Student: What is the target, and where does the binder sit?

Tutor: It is a phosphoesterase from an Acidobacteriota bacterium. The site is mostly helical, with adjoining loops, and mixes glutamates with alanines and larger nonpolar residues.

Student: Here is the target sequence: MLIGVLSDSHGRLEPLAEAAEVFSSRGVHTLIHCGDITTPEVVEALGNFEVHWVFGNCDWDEDPLRAAMSRHGHTCHGVRGELDVVGRRLGFTHGHRYELFQTMVTSGEYDVVFHGHTHIRRDEVEHGTRVICPGALHHAEPPGCLVLTVPELKAEWVDLVG

And the starting binder, a nanobody: QVQLVESGGGLVQTGGSLRLSCAASGRTSSIIFMGWFRQAPGKEREFVSSIFWYTGRTFYANSVKGRFTISRDNAKNTVYLQMNSLKAEDTAVYYCAAVPAVLLNPDLPEQYNYWGQGTQVTVSS

Predicted structure:
């Protein structure tokens, strides 16, 4: 099963559309967005995917974001997201709430914890938990996203032109 | 809210060419896909061509590949359909369509949110 992972769209529809095109062309239908969505147009643009969202530090006006997510049958996880996919436990949060991030990483509850916020790609082990940041769609070199193969948990990075 | 206005339809002989235009107005910054559909009398609306607004990538129905070319002018918020080597079977009302989402299947008319009023193309012998 393929899962797309992206973060930090910051309302930028061009790199978002590019990422979504890559996901569509590879047969990816389930997405995890790690926050800093900023505008409901980002949610609308992904309306045909099955999307799991968390909020980031730039998502202060949540009401229009939640409304757009609801219209498309997306799942809003608030500040902490969890998925069980083919026996793998996936956690995700934006990462701006340091105590929450540390709680998730040290809990032993997840096979992988995804985060955003730093705009920097990451794949390493922290306190015995694999931690992945997909990078960002905005203010990253290069802008990028990730395709995850489950249950193998194989991460494939995607560079965007932007 | 997006408004779409087609132009460029008319009467043309078999083998001829015609260029359709679709001008978008309103909240055009949200548009992700634009495309062309057509409907002949007594038939269902069928896919002709579409374009990814931001990337410029194009899609075509098999019946028009090699004859029709979709293009865009971002400065004018306009999409064009260049129709060459026209056949009698191309006679239809041509509709411009737009949607603020990435489409997994761009050939389905129900996936498009905004529609123009249509422009008649008639291909005669």
């Amino acid at each position: 099963m393929l899962i797309g992972v992206l973060s930090d769209s910051h309302g930028r529809l061009e790199p978002l559309a590019e990422a979504a095109e890559v996901f569509s062309s590879r047969g990816v239908h389930t997405l995890i967005h790690c926050g800093d969505i900023t505008t409901p147009e980002v949610v609308e643009a992904l309306g045909n995917f099955e999307v799991h969202w968390v909020f980031g530090n730039c998502d202060w006006d949540e009401d229009p974001l939640r409304a757009a997510m609801s219209r498309h049958g997306h799942t809003c996880h608030g500040v902490r997201g969890e998925l069980d996919v083919v026996g793998r436990r996936l956690g995700f949060t934006h990462g701006h709430r340091y105590e929450l991030f540390q709680t998730m990483v040290t809990s032993g509850e997840y096979d992988v914890v995804f985060h955003g916020h730093t705009h920097i790609r990451r794949d390493e082990v922290e306190h015995g938990t694999r931690v992945i940041c997909p990078g960002a769609l905005h203010h990253a070199e290069p802008p990028g996203c990730l395709v995850l193969t489950v249950p193998e948990l194989k991460a494939e990075w995607v560079d965007l032109v932007g | 809210q997006v408004q779409l206005v087609e132009s460029g339809g008319g009467l043309v002989q078999t083998g001829g060419s015609l260029r359709l235009s679709c001008a978008a107005s309103g909240r055009t910054s949200s548009i992700i896909f634009m495309g062309w559909f057509r409907q002949a009398p007594g038939k269902e609306r069928e896919f002709v061509s579409s374009i990814f607004w931001y990337t410029g990538r194009t899609f075509y129905a098999n019946s028009v590949k090699g004859r029709f070319t979709i293009s865009r002018d971002n400065a004018k918020n306009t999409v064009y359909l260049q129709m060459n080597s026209l056949k009698a079977e191309d006679t239809a009302v041509y509709y411009c369509a737009a949607v603020p989402a990435v489409l997994l299947n761009p050939d389905l008319p129900e996936q498009y949110n905004y529609w123009g009023q249509g422009t008649q193309v008639t291909v005669s012998s």

Tutor: Numbering runs sequentially along each chain, not by an antibody scheme. All structures and binding changes here are computed, not measured. Each trial modifies the incumbent, the best design so far.

Student: The first trial changes serine 29 to tyrosine and tyrosine 54 to glutamate, in the binding loops CDR1 and CDR2. Ser29 grazes target Leu13, while Tyr54 rests against target Leu13, Glu14 and Ala17. Should I expect a boost in binding?

Tutor: No, expect a large decline, with no reliable bound arrangement. Putting a negative charge near Glu14 in place of an aromatic ring is a plausible cause, but the two replacements cannot be separated.

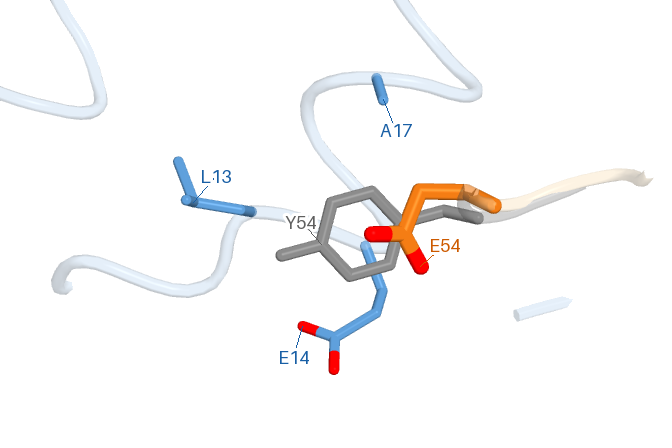
Tyrosine 54 to glutamate, with the old side chain gray, the new one orange, and target Leu13, Glu14 and Ala17 blue. In every panel, a dashed line is a polar contact in that particular model; a bond that most other predictions lack is treated as absent in the text.

Student: Phe52 in CDR2 lies against target Glu21. Is phenylalanine 52 to histidine neutral for binding?

Tutor: No, it is predicted to be very detrimental, and the binder cannot be placed with confidence. Histidine's smaller, more polar ring probably cannot supply the same packing.

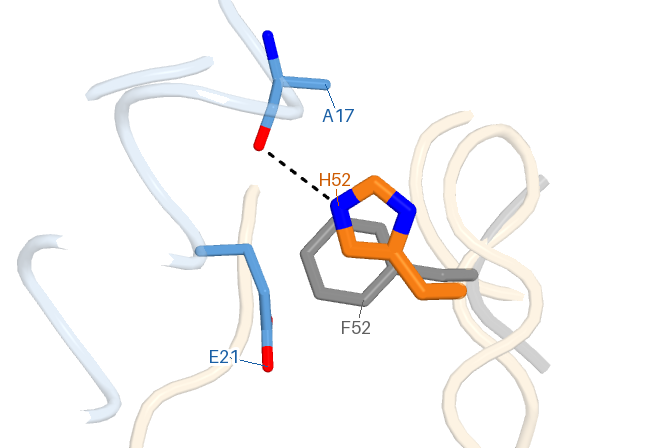
Phenylalanine 52 to histidine, with target Ala17 and Glu21.

Student: Ile32 in CDR1 touches target Ala17 and Ala45. What does isoleucine 32 to methionine do to affinity?

Tutor: It raises predicted affinity, and this design becomes the incumbent. Met32 keeps both alanines and adds target Leu13, so a longer, flexible side chain seems to cover this nonpolar patch better.

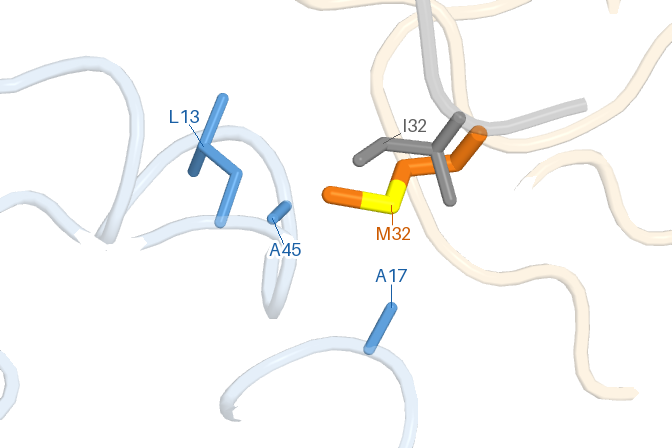
Isoleucine 32 to methionine, with target Leu13, Ala17 and Ala45.

Student: Thr55 in CDR2 touches and hydrogen-bonds to target Glu21, while Pro100 in CDR3 skims target Glu44 and Ala45. What happens when the binder carries threonine 55 to arginine and proline 100 to arginine?

Tutor: Binding probably improves, and both are carried forward. Arg55 lies against target Glu18 and Glu21, forming salt bridges with both, and Arg100 meets Glu44. Binder Ser30 gains target Glu41, though binder Met32, Val102 and Leu104 lose their packing with target Ala45, Phe49 and Asn48, respectively. Positive charge may suit this acidic surface, but neither replacement can be credited alone.

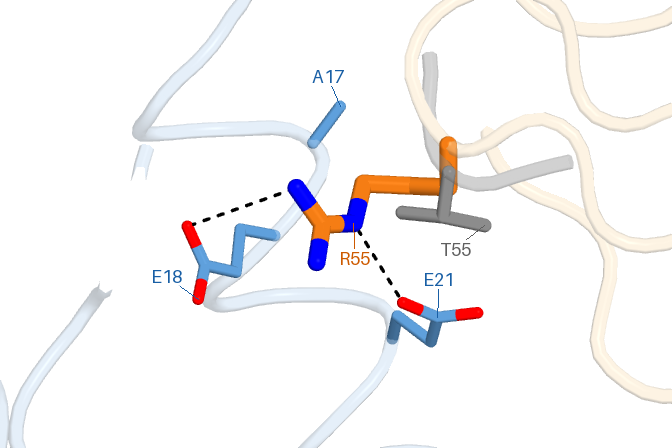
Threonine 55 to arginine, with target Ala17, Glu18 and Glu21.

Student: Ala101 in CDR3 only brushes target Glu44, Ala45, Gly47 and Asn48. Can I order alanine 101 to leucine without worrying about losing binding?

Tutor: No, predicted binding drops sharply. Leu101 presses on Gly47, but binder Arg55 loses its salt bridge to target Glu21, and binder Arg100 loses Glu44. The extra bulk may shift the binder in its site.

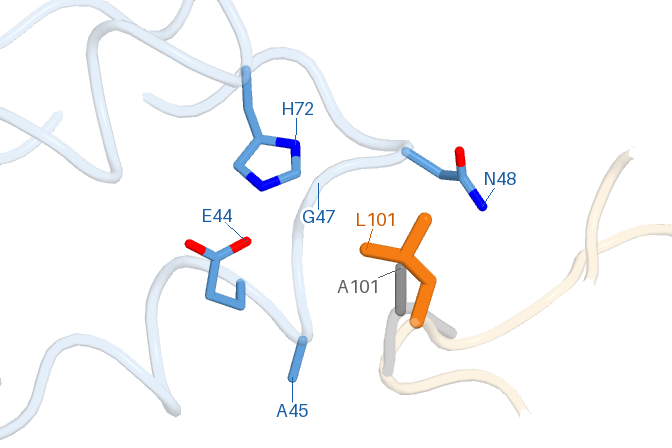
Alanine 101 to leucine, with target Glu44, Ala45, Gly47 and Asn48.

Student: Ser30 in CDR1 sits against target Glu41. Should I expect serine 30 to threonine to boost binding?

Tutor: No, expect a steep decline. Thr30 touches target Leu13 as well as Glu41, while the bridge from binder Arg55 to target Glu21 disappears. That loss may contribute, though the contacts hardly explain so large an effect.

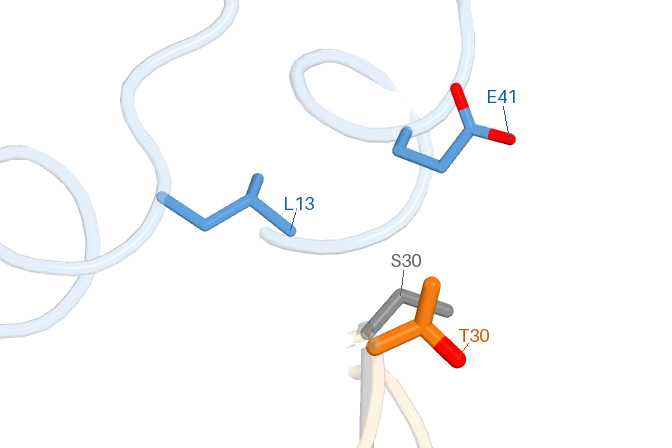
Serine 30 to threonine, with target Leu13 and Glu41.

Student: The incumbent's Arg55 pairs with target Glu18 and Glu21. Is arginine 55 to lysine a neutral replacement?

Tutor: No, it is predicted to be detrimental. Lys55 keeps only Glu18, and binder Ser30 loses target Glu41. Binder Val102 gains target Ala17, and binder Leu104 gains target Asn48 and Phe49, apparently without compensating. Reaching Glu21 may matter more than simply carrying a charge.

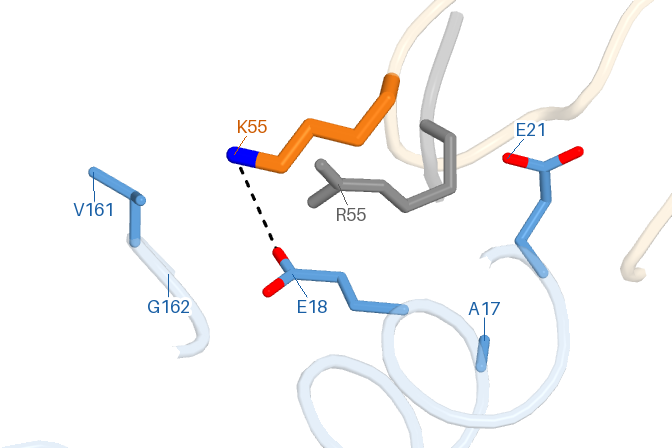
Arginine 55 to lysine, with target Ala17, Glu18 and Glu21.

Student: Starting again from those salt bridges to Glu18 and Glu21, what does arginine 55 to isoleucine do to affinity?

Tutor: It raises computed affinity, so Ile55 joins Met32 and Arg100 in the incumbent. The bridges go, but Ile55 nestles against both glutamates and target Ala17. Binder Met32, Val102 and Leu104 regain target Ala45, Phe49 and Asn48, respectively, though Leu104 leaves target Ser24. Glutamates have nonpolar stems, and covering these along with Ala17 may be worth more than pairing charges exposed to water.

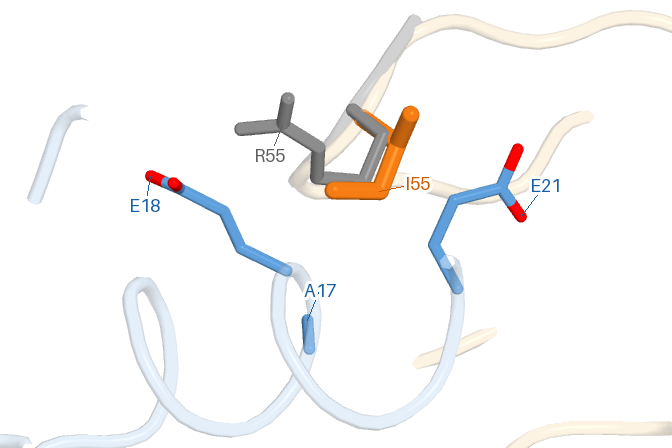
Arginine 55 to isoleucine, with target Ala17, Glu18 and Glu21.

Student: Val102 in CDR3 fits against target Ala20 and Phe49, and its backbone hydrogen-bonds to target Asn48 and the backbone of Ala45. What happens to binding with valine 102 to isoleucine?

Tutor: It is expected to deteriorate. Ile102 keeps the hydrogen bonds and Ala20, but trades packing with Phe49 for Ala45. The spot seems sized for valine.

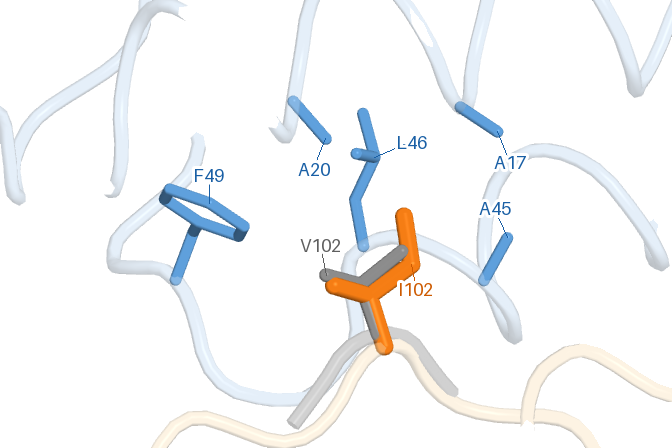
Valine 102 to isoleucine, with target Ala20, Ala45 and Phe49.

Student: Binder Phe52 now covers target Ala17 and Glu21. Can I order phenylalanine 52 to arginine without risking binding?

Tutor: No, predicted binding falls steeply, and no trustworthy complex emerges. Together with the histidine result, this suggests a need for a nonpolar ring, despite the nearby acids.

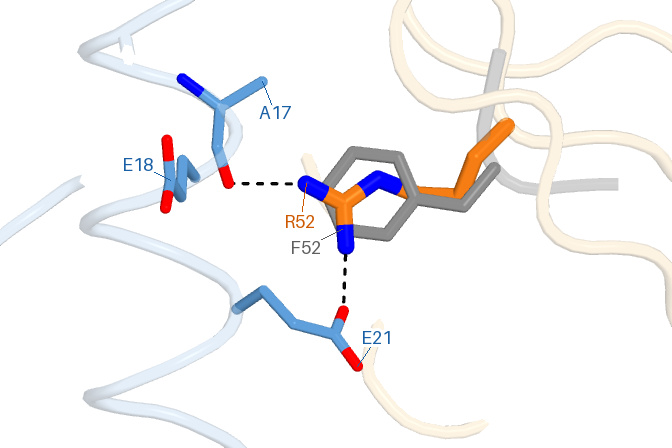
Phenylalanine 52 to arginine, with target Ala17, Glu18 and Glu21.

Student: Binder Ser30 now only grazes target Leu13 and Glu41. Should I expect a boost from serine 30 to arginine?

Tutor: No, expect a decline. Arg30 contacts both and forms a salt bridge with Glu41, but binder Arg27 loses its own bridge there. The arginines appear to compete for one partner.

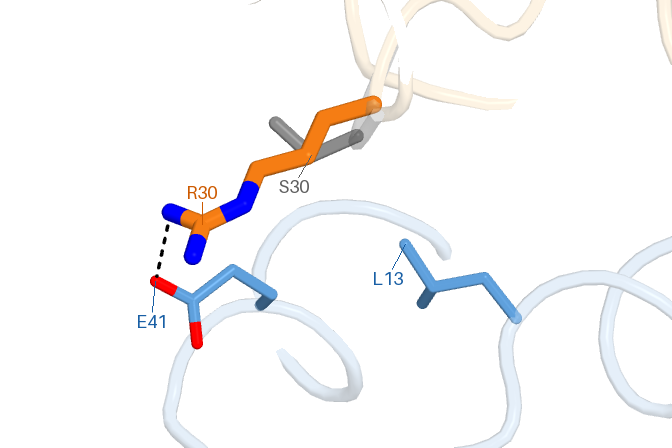
Serine 30 to arginine, with target Leu13 and Glu41.

Student: In CDR3, Arg100 leans on target Glu44, while Asn105 has no lasting target contact. Is arginine 100 to proline with asparagine 105 to arginine neutral?

Tutor: Yes, about neutral in the prediction, so the incumbent stays. Pro100 skims target Glu44 and Ala45, Arg105 finds no steady partner, and binder Met32 picks up target Ala17. Arg100 looks dispensable here, unless Arg105 offsets its loss.

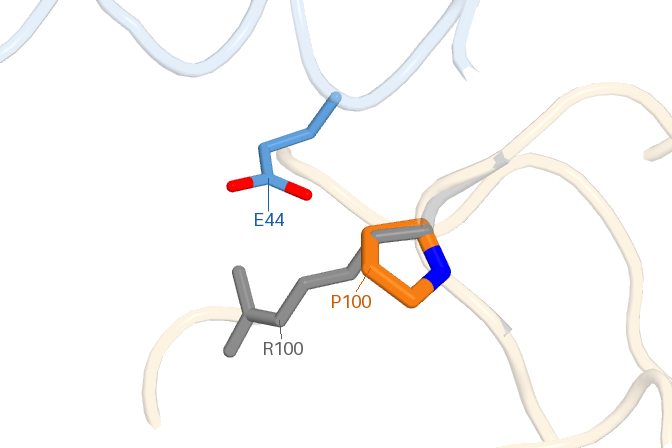
Arginine 100 to proline, with target Glu44.

Student: With Ile55 in place and binder Ser30 just brushing target Leu13 and Glu41, what does serine 30 to threonine do to affinity?

Tutor: It leaves predicted affinity about level and is not kept. Thr30 touches both just as lightly, and binder Met32 gains target Ala17. The earlier penalty may have depended on Arg55, which had a salt bridge to lose.

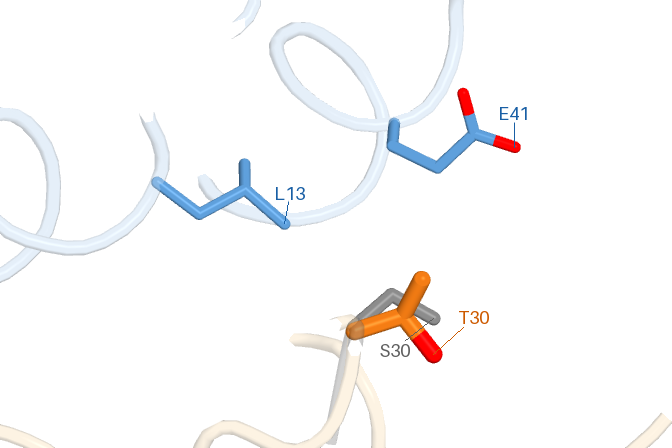
Serine 30 to threonine, with target Leu13 and Glu41.

Student: Binder Ser30 has those same light contacts, and binder Val102 rests on target Ala20 and Phe49. What happens when serine 30 to threonine comes with valine 102 to isoleucine?

Tutor: Modelled binding deteriorates. Thr30 settles against target Leu13 and binder Arg100 gains a salt bridge to target Glu44, but Ile102 again swaps Phe49 for target Ala45. The single replacements on this incumbent point to Ile102 as the likely cause.

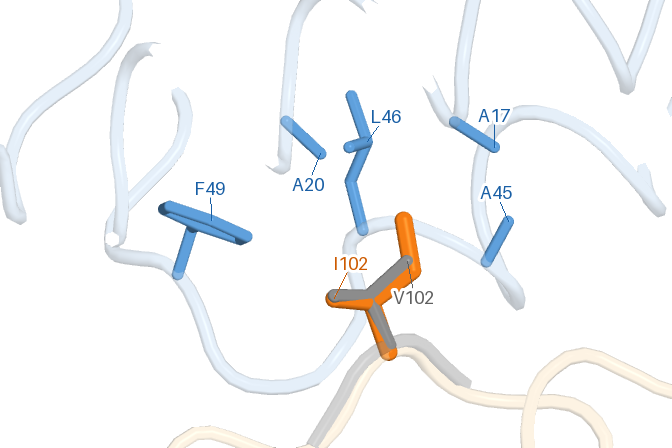
Valine 102 to isoleucine, with target Ala20, Ala45 and Phe49.

Student: Binder Arg100 lies against target Glu44. Can I order arginine 100 to isoleucine without losing binding?

Tutor: Yes, binding is expected to hold roughly steady, though the incumbent stays. Ile100 also touches Glu44, suggesting that charge is unnecessary here.

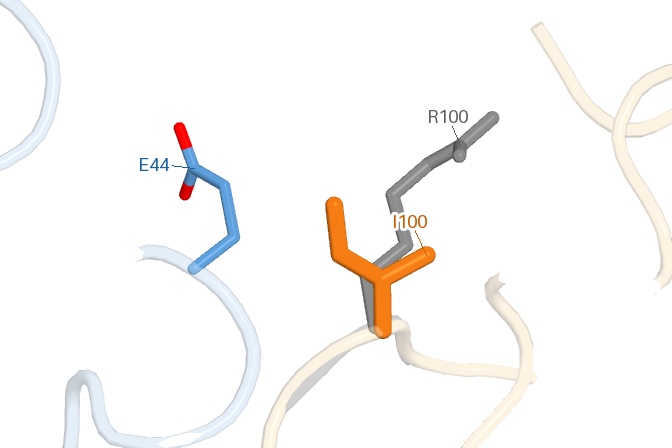
Arginine 100 to isoleucine, with target Glu44.

Student: Leu104 in CDR3 covers target Asn48 and Phe49. Should I expect leucine 104 to alanine to boost binding?

Tutor: No, expect a decline. Ala104 merely grazes target Ser24, and binder Val102 loses Phe49 too. Leucine's bulk probably both covers the target and supports its neighbor.

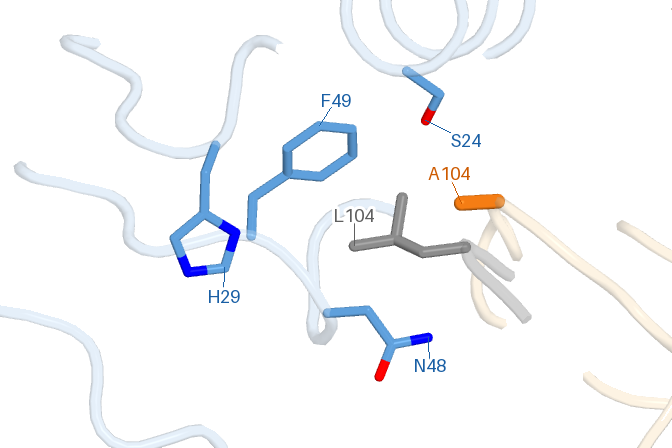
Leucine 104 to alanine, with target Ser24, Asn48 and Phe49.

Student: Arg27 in CDR1 forms a salt bridge with target Glu41. Is arginine 27 to glycine neutral?

Tutor: Yes, it is predicted to be roughly neutral, and is not adopted. Gly27 makes no lasting target contact, so the bridge seems to contribute little.

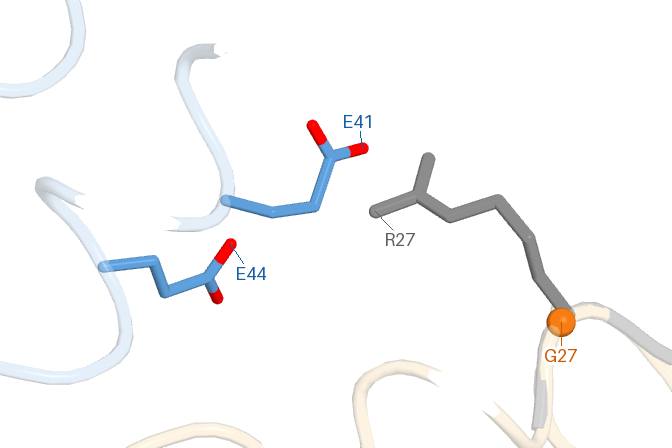
Arginine 27 to glycine, with target Glu41 and Glu44.

Student: Given that same bridge to Glu41, what does arginine 27 to lysine do to affinity?

Tutor: It leaves computed affinity about the same, and Arg27 stays. Lys27 has no steady hold on the target, again suggesting that the bridge is optional.

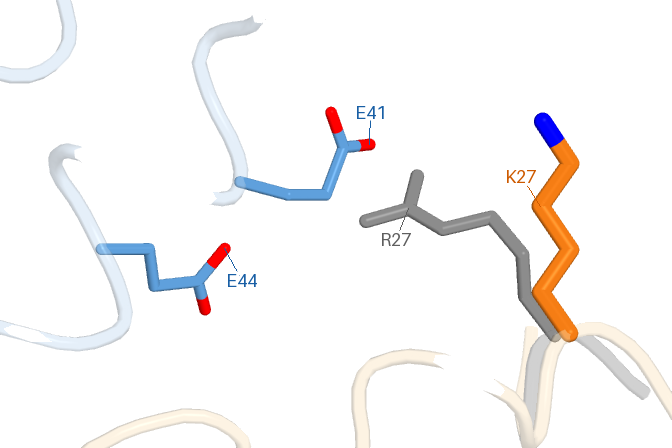
Arginine 27 to lysine, with target Glu41 and Glu44.

Student: Which design is best overall?

Tutor: The one carrying isoleucine 32 to methionine, threonine 55 to isoleucine and proline 100 to arginine. It is predicted to bind far better than the start, with a confidently modelled interface.

Its sequence is: QVQLVESGGGLVQTGGSLRLSCAASGRTSSIMFMGWFRQAPGKEREFVSSIFWYIGRTFYANSVKGRFTISRDNAKNTVYLQMNSLKAEDTAVYYCAAVRAVLLNPDLPEQYNYWGQGTQVTVSS

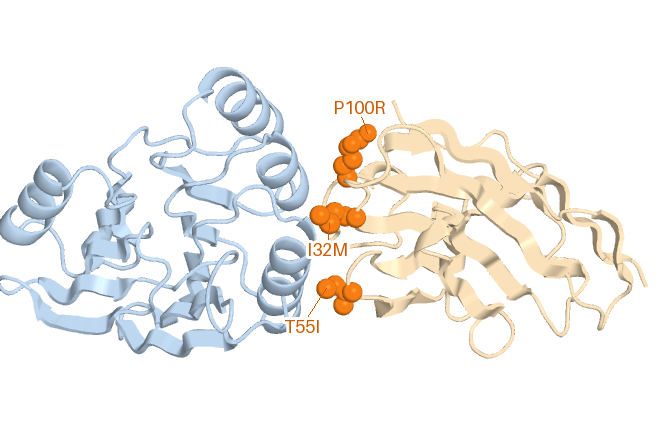
The final complex, with the target pale blue, the binder pale orange, and side chains that differ from the start as orange spheres.

Student: So what does this target want from a binder?

Tutor: Despite the site's acidity, the predictions favor well-fitted nonpolar side chains. On the binder, that means flexible Met32 against target Leu13 and Ala45, aromatic Phe52 and branched Ile55 over target Ala17 and Glu21, and probably aromatic Tyr54 beside target Leu13 and Glu14. In CDR3 they favor a small Ala101, Val102 with its backbone hydrogen bonds and its fit against target Ala20 and Phe49, and bulky Leu104 over target Asn48 and Phe49.

Binder positions 27 and 100 tolerate the replacements tried, while serine is the safest choice at 30. The predictions argue against polar or charged replacements at 52, lysine at 55, enlarging 101 or 102, shrinking 104, and assuming that another salt bridge means a better design.